The starting design is an antibody Fv that sits across a strand and neighboring loops of its target, a DUF4258 domain-containing protein from Nitrospirota. Every structure and binding effect here is a computational prediction, with no experiment behind it.

Target: MEIDAIRTSISKGNFFVTDHALTEGFKDGISVADILHVIQTRKIIDQYPDRKWYLIYGHSADTTPVHVVVDFSAGRSVDIVTTYVPQQDQWIKSQIRKKESARQQGLS

Starting design: VH: QVQLQESGAEVMKPGASVKISCKATGYTFTKYLMEWMKQRPGGGLEYIGEINPGYLIPYYNEKFKGKATFTADTSSNTAYMQLSSLTSEDSAVYYCARSRHFIDYWGQGTTLTVSS VL: DIELTQSPATLSVTPGDSVSLSCRASQSIDTHLHWYQQKSHEPPRLLIKYASTLESGIPSRFSGSGSGTDFTLSINSVETEDFGMYFCGQSSTLPVTFGGGTKLEIK

Predicted complex (target, then binder):
């Protein structure tokens, strides 16, 4: 599914923020408004084809780097699965996964 | 247990407006969409549209734009559908239904009769 | 809009028979097809989600199969409480659409 279809689902209210995403977002100071802004304005930087997930990279209102994971497997509506501030020990420039972090994210 | 309780049957004259309510119990109201469907006697189901009560974002099937208006009150866990400029074509049973990616529970239905 | 075409319109059977109901989509909807049962004077009830996943509390004599454009609801050994209307509905693309229904009736 293309990012424009996901943005369309968001604009039509066909989205859900999971309890996990809310919990992880709270830990990192990421609001729902930050999540939606990142989806609406930024590009996919990775994908998980077997799960139909996209990883989207952007920034919060205070310029903190933010990752948002979107699940588009359900059709017309999407789930925001998780969000977090990408850590420098796991990511290069907040966009390129280091080898050790790739193993861990596939299992969570 | 999930329950969707719709308001009672309505008999209306052409040109009037009606507001049908759907009270949700047994789940977190803001975590699901509320969808609305129309069913005429002997006919199939038509999707009217939906509202996301967590963000108060409605979506209308193009066929029903200008006919239907959705609202929700999160303090009472109640969704509403208003139908305007009623005609005999609006005589039907109207269902609310809960949805997260697909519809899983339906209200009991509200019968609307529009007659002169 | 995605059209869903159900066949047959009516299926007359004796309790104990096994039956299959068809739903065809006008374009691929992957597995985003759900089956609902509606008995007289009742709202629809979800039977099967995502083409083949049985909803909790639904008897195992119901099963679903298919993907893309062709979908089947099967009832193994129909029971008297199974008579009524069956609808397919899709969640792939807005607007949500439903098939015209199949009436399962006693012979």
């Amino acid at each position: 599914m293309e990012i424009d279809a996901i943005r369309t689902s968001i604009s039509k209210g066909n989205f859900f923020v999971t309890d996990h995403a809310l919990t992880e977002g709270f830990k990192d100071g990421i609001s729902v408004a930050d999540i939606l802004h990142v989806i609406q304005t930024r590009k996919i930087i990775d994908q998980y084809p077997d799960r139909k997930w996209y990883l989207i990279y952007g920034h919060s209102a205070d310029t903190t780097p933010v990752h948002v994971v979107v699940d588009f497997s359900a059709g017309r509506s999407v789930d925001i699965v998780t969000t977090y501030v990408p850590q420098q020990d796991q990511w290069i420039k907040s966009q390129i996964r280091k080898k050790e972090s790739a193993r861990q994210q596939g299992l969570s | 247990q999930v329950q969707l309780q719709e308001s009672g049957a309505e008999v209306m004259k052409p040109g009037a407006s009606v507001k049908i309510s759907c009270k949700a119990t047994g789940y977190t109201f803001t975590k699901y969409l509320m969808e609305w469907m129309k069913q005429r006697p002997g006919g199939g189901l038509e999707y009217i549209g939906e509202i996301n009560p967590g963000y108060l974002i409605p979506y209308y099937n193009e066929k029903f734009k200008g006919k239907a208006t959705f609202t929700a009150d999160t303090s009472s866990n109640t969704a509403y559908m208003q139908l305007s400029s009623l005609t005999s074509e609006d005589s039907a049973v109207y269902y609310c239904a809960r949805s997260r990616h697909f519809i899983d529970y339906w209200g009991q239905g509200t019968t609307l009769t529009v007659s002169s | 809009d995605i059209e869903l075409t159900q066949s047959p319109a009516t299926l007359s059977v004796t309790p104990g028979d096994s039956v299959s109901l068809s739903c065809r989509a006008s374009q691929s909807i992957d597995t985003h097809l759900h089956w609902y049962q509606q008995k007289s004077h009742e709202p629809p009830r979800l039977l099967i989600k995502y083409a083949s996943t049985l909803e909790s509390g639904i008897p195992s004599r119901f099963s679903g199969s298919g993907s893309g454009t062709d979908f089947t609801l099967s009832i193994n050994s129909v029971e008297t409480e199974d008579f009524g209307m069956y609808f397919c509905g899709q969640s792939s693309t807005l607007p949500v659409t439903f098939g015209g229904g199949t009436k399962l009736e006693i012979k």

Numbering is sequential along each chain, with HC and LC marking the antibody's heavy and light chains. Target Arg76 is held between the two, salt-bridging HC Glu35 and Glu50 and making backbone hydrogen bonds with LC Ser91 and Ser92. HC Leu33, Arg100 and His101 surround target Phe16, while CDR-H2 covers target Lys12 to Phe15.

The first mutation is LC His32→Phe, in CDR-L1. The histidine lies against target Ala74 and Gly75 and hydrogen-bonds to the backbone of Ser73 and Gly75. The modeled complex suggests that binding is about unchanged, so the start remains the running best. Phenylalanine gives up the hydrogen bonds but covers all three residues, which may compensate.

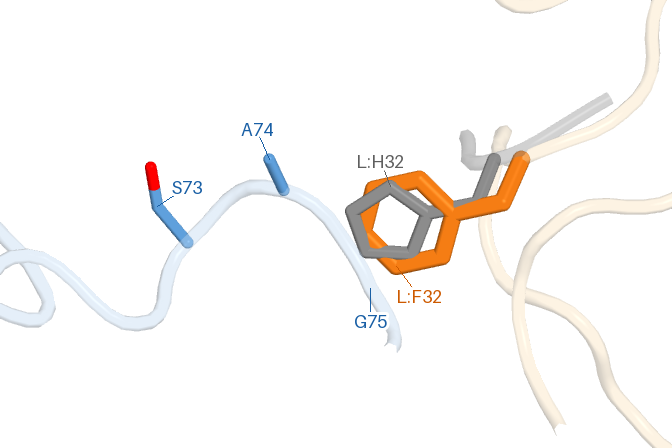
LC His32→Phe beside target Ser73, Ala74 and Gly75, with the old side chain gray, the new one orange and the target blue. Each close-up shows one of several predicted models, with close polar atoms joined by dashes; some don't hold up in repeat predictions, and the text doesn't count them.

HC Leu33→Met comes paired with HC Asn52→Arg. The leucine touches target Phe16, and the asparagine hydrogen-bonds to the backbone of target Gly13 and Phe15. The pair is flagged for a possible large affinity loss. No reliable pose emerges. Arginine may be too long to replace those short-range bonds, but the two effects cannot be separated.

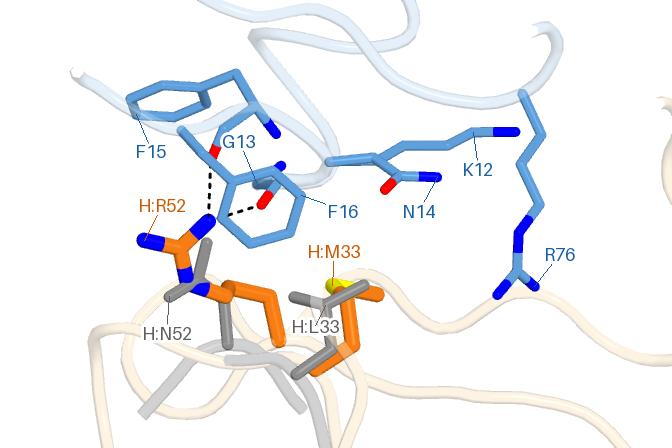
HC Asn52→Arg and Leu33→Met with target Lys12 to Phe16 and Arg76.

LC Asp30→Tyr replaces the CDR-L1 residue that salt-bridges target Lys52. This mutant should bind far less avidly than the running best, by prediction. It cannot be placed with confidence, so lost charge pairing and added bulk are both plausible causes.

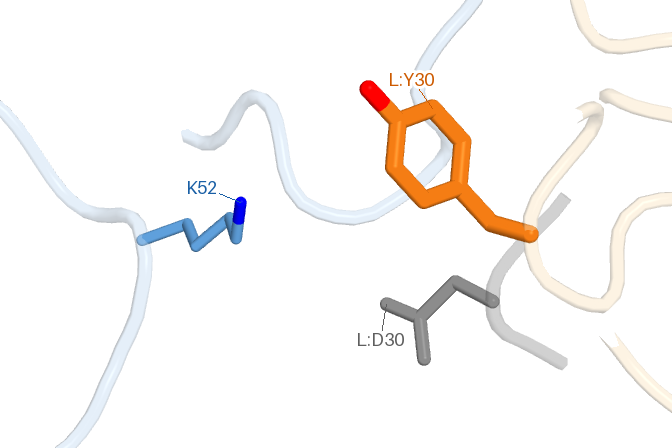
LC Asp30→Tyr with target Lys52.

LC His32→Tyr returns to the histidine on the target's Ser73 to Gly75 loop. Modeling suggests essentially unchanged binding, and histidine stays. Tyrosine covers the loop and keeps the Ser73 hydrogen bond. Since phenylalanine does as well without it, a flat ring may be the main requirement.

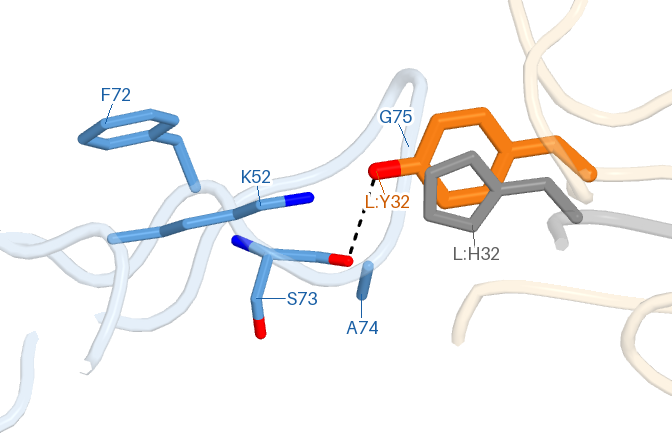
LC His32→Tyr with target Lys52 and Phe72 to Gly75.

The next mutant combines HC Tyr55→His with LC Leu94→Val. The tyrosine rests on target Phe15 and Val32, the leucine on target Lys12 and Arg76. The prediction flags a steep drop in affinity, and the pose is uncertain. Both side chains shrink, so either or both could be leaving too little nonpolar contact.

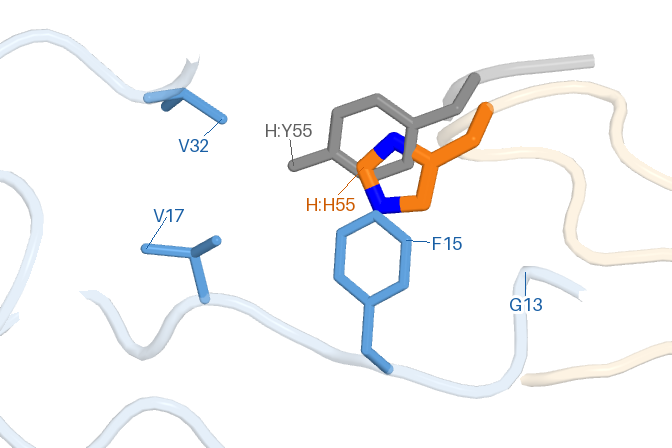
HC Tyr55→His with target Gly13, Phe15, Val17 and Val32.

HC Ile57→Leu alters a CDR-H2 residue touching target Lys12, Gly13 and Phe15. The mutant is expected to bind much less avidly than the running best. Leucine keeps Gly13 and Phe15 but loses Lys12. The two side chains are isomers, so the position of the branch probably matters.

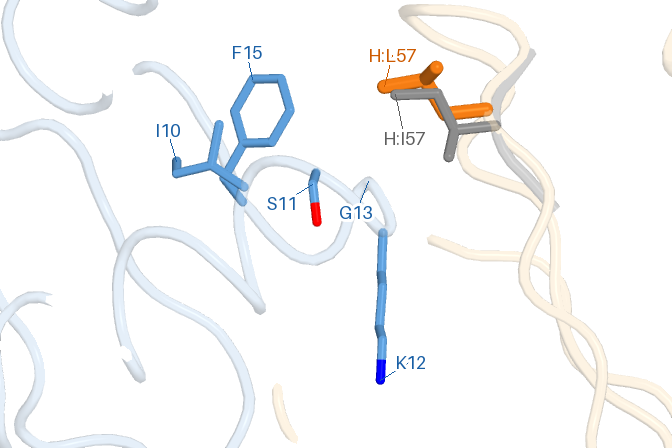
HC Ile57→Leu with target Ile10 to Gly13 and Phe15.

In CDR-L3, LC Ser92→Asp comes with LC Thr93→Asn. The serine bonds to target Arg76 backbone to backbone, and the threonine only grazes that residue. The modeled complex suggests tighter binding, and this becomes the running best. The contacts are unchanged and do not explain the gain. Extra negative charge near the arginine might help, but no new salt bridge appears, and neither mutation is tested alone.

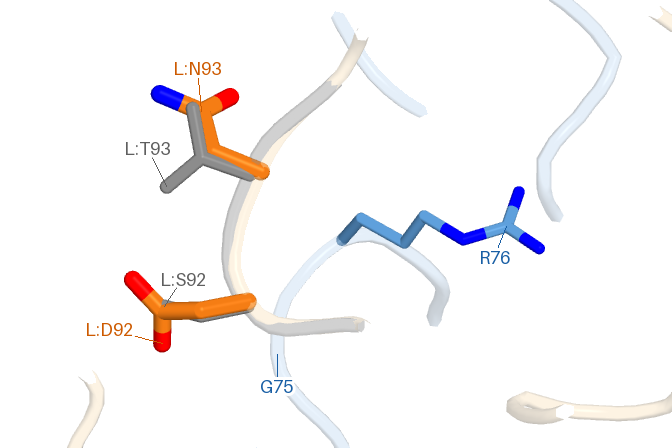
LC Ser92→Asp and Thr93→Asn with target Gly75 and Arg76.

LC Ser91→Tyr changes the other backbone partner of target Arg76. It is flagged for a possible major loss of affinity. Tyrosine leans on the arginine, but the backbone bond disappears, as do LC Val96's contact with Arg76 and LC Asp30's salt bridge to target Lys52. The ring likely crowds a tight spot.

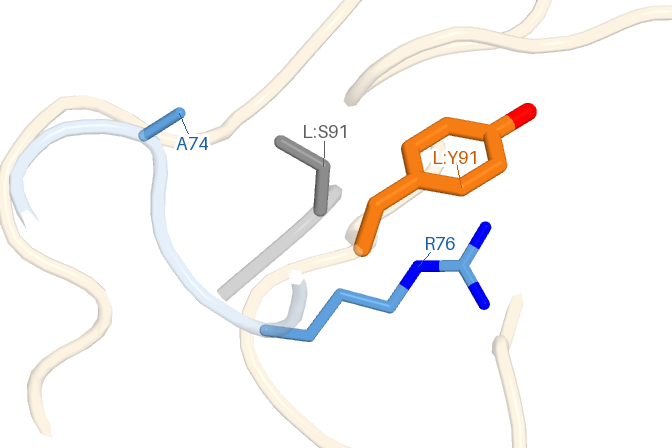
LC Ser91→Tyr with target Ala74 and Arg76.

HC Tyr55→Arg and LC Ser91→Thr together alter the cover over target Phe15 and Val32 and a backbone partner of target Arg76. Predicted binding is far weaker than for the running best, with no dependable pose. A charge on a nonpolar patch or an extra methyl beside Arg76 could each be responsible.

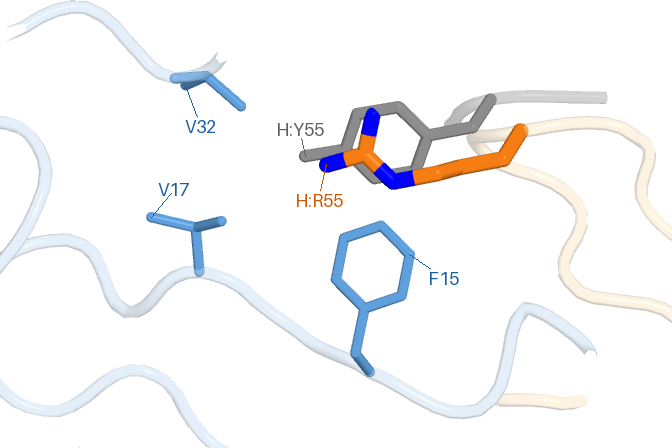
HC Tyr55→Arg with target Phe15, Val17 and Val32.

HC Ile57→Val trims one carbon from a side chain that, in the running best, touches target Lys12 and Gly13. The model suggests looser binding, a plain loss but milder than leucine's. Valine keeps both contacts. Taken together, the two variants suggest that isoleucine's branching and length both contribute.

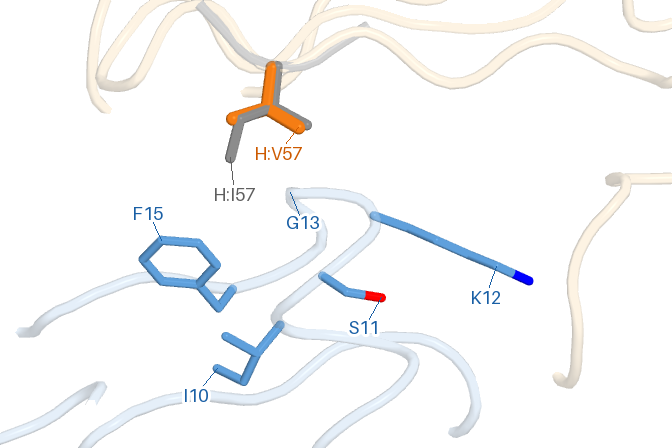
HC Ile57→Val with target Ile10 to Gly13 and Phe15.

In CDR-H3, HC Arg100→Tyr replaces a residue that lies on target Phe16 and salt-bridges target Asp79. The flag is for a possible affinity gain, and the mutant becomes the running best. Tyrosine contacts both residues and hydrogen-bonds to Asp79. An aromatic ring against Phe16 may be worth more than the ion pair.

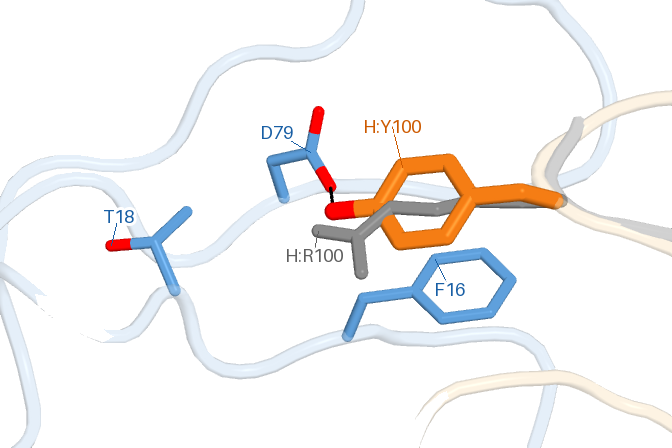
HC Arg100→Tyr with target Phe16, Thr18 and Asp79.

LC His32→Tyr reappears, now with LC Ser91→Asp. The histidine bonds to target Ser73 and touches Ala74 and Gly75, while the serine bonds to the backbone of target Arg76. This mutant is expected to bind far less avidly than the running best. Aspartate gains a salt bridge to Arg76, but HC Ser99 loses its bond to that arginine, HC His101 its bond to target Ser77, and LC Asp30 its bridge to target Lys52. The tyrosine was neutral in an earlier background, so suspicion falls on the aspartate, which may disturb an already well-filled site.

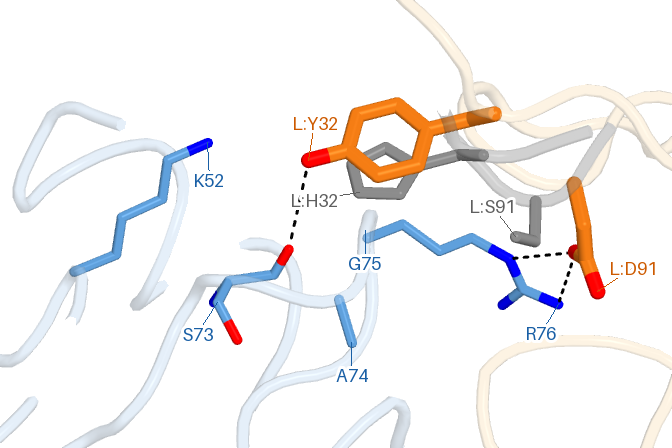
LC His32→Tyr and Ser91→Asp with target Lys52 and Ser73 to Arg76.

HC Leu33→Phe enlarges the CDR-H1 residue against target Phe16. The modeled complex points to much looser binding. The ring reaches target Asn14 as well, but HC Asn52 no longer packs against target Gly13, nor HC Ile57 against target Lys12. The added bulk probably nudges CDR-H2 out of place.

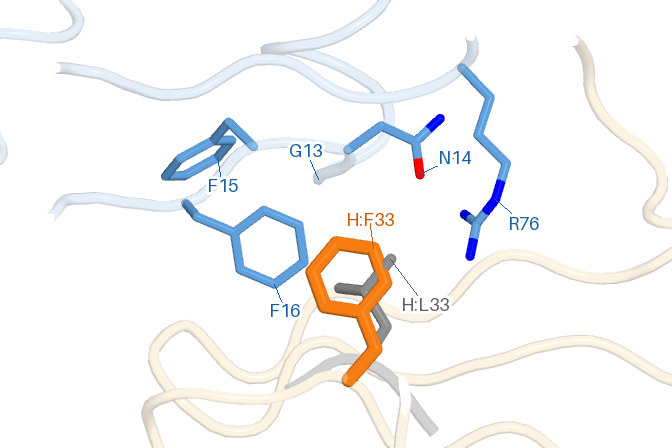
HC Leu33→Phe with target Gly13 to Phe16 and Arg76.

HC Pro58→Ile is paired with HC Tyr100→Thr. The proline just brushes target Lys12, whereas the tyrosine engages target Phe16 and Asp79. The pair is flagged for a possible large affinity loss. Isoleucine makes no consistent contact, threonine only skims target Phe16 and Ser77, and HC Asn52 loses its bond to target Phe15. Removing the ring is a likely cost, though replacing proline could also reshape CDR-H2.

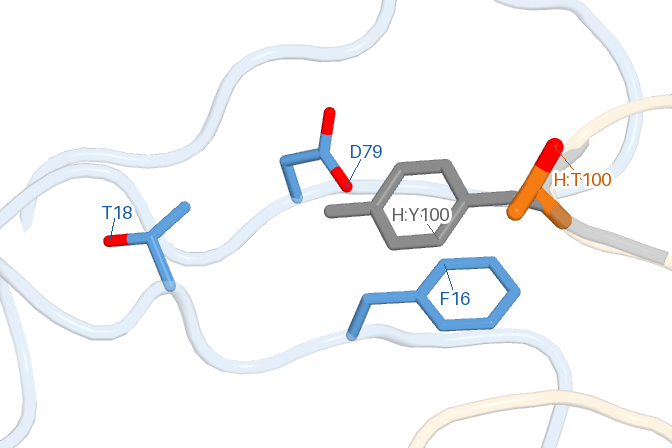
HC Tyr100→Thr with target Phe16, Thr18 and Asp79.

HC Asn52→Ile changes the residue bonded to the backbone of target Gly13 and Phe15. By prediction, the mutant should bind far less avidly than the running best, and it finds no convincing pose. Isoleucine cannot make those side-chain hydrogen bonds. This and the earlier arginine mutant are both consistent with a need for a compact polar group.

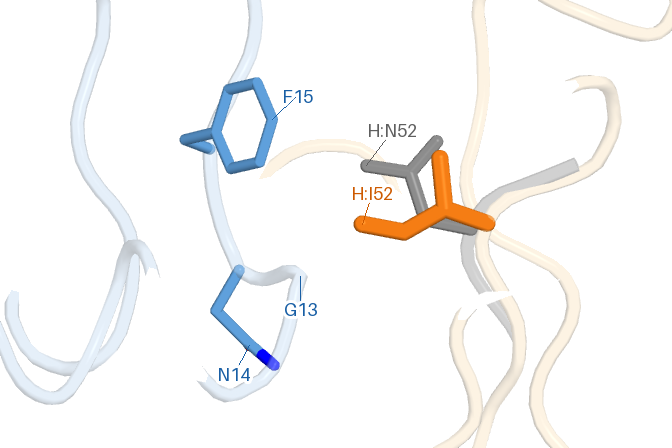
HC Asn52→Ile, laid onto the earlier design's pose, with target Gly13, Asn14 and Phe15.

LC Leu94→Trp enlarges the CDR-L3 residue touching target Lys12 and Arg76. The modeled complex suggests tighter binding, and the mutation is kept. Tryptophan retains both contacts and extends to target Ser9 and Asn14, while LC His32 regains its bond to target Gly75. HC Ser99 lets go of Arg76 and HC Tyr100 of target Asp79, but the broader packing apparently outweighs these losses.

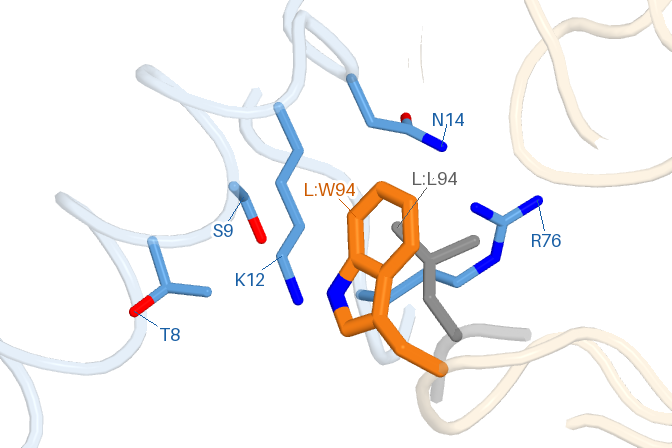
LC Leu94→Trp with target Thr8, Ser9, Lys12, Asn14 and Arg76.

This mutant is the best overall, carrying HC Arg100→Tyr and LC Ser92→Asp, Thr93→Asn and Leu94→Trp. Its interface is modeled with confidence, and it is predicted to bind far better than the start.

Final design: VH: QVQLQESGAEVMKPGASVKISCKATGYTFTKYLMEWMKQRPGGGLEYIGEINPGYLIPYYNEKFKGKATFTADTSSNTAYMQLSSLTSEDSAVYYCARSYHFIDYWGQGTTLTVSS VL: DIELTQSPATLSVTPGDSVSLSCRASQSIDTHLHWYQQKSHEPPRLLIKYASTLESGIPSRFSGSGSGTDFTLSINSVETEDFGMYFCGQSDNWPVTFGGGTKLEIK

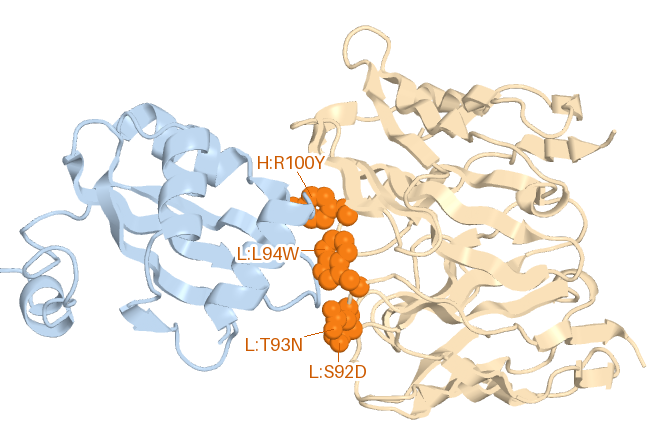
The final complex, with the target pale blue, the antibody pale orange and the side chains that differ from the start as orange spheres.

The predictions favor a binder that encloses target Arg76 with HC Glu35 and Glu50 and the backbone of LC residues 91 and 92. The glutamates were never varied, nor was HC His101, which bonds to target Asp79. Large aromatics are favored at HC 100, against target Phe16, and at LC 94, reaching target Ser9, Lys12 and Asn14. LC Asp92 and Asn93 are supported only as a pair, and LC 32 accepts histidine, phenylalanine or tyrosine.

Elsewhere the models prefer the original residues: HC Asn52 for the target backbone, HC Ile57 for its shape, LC Asp30 opposite target Lys52 and, on evidence from double mutants only, HC Tyr55 over the nonpolar patch. They argue against a ring at HC 33 and against replacing the small LC Ser91, since a new contact or salt bridge there comes at the expense of its neighbors.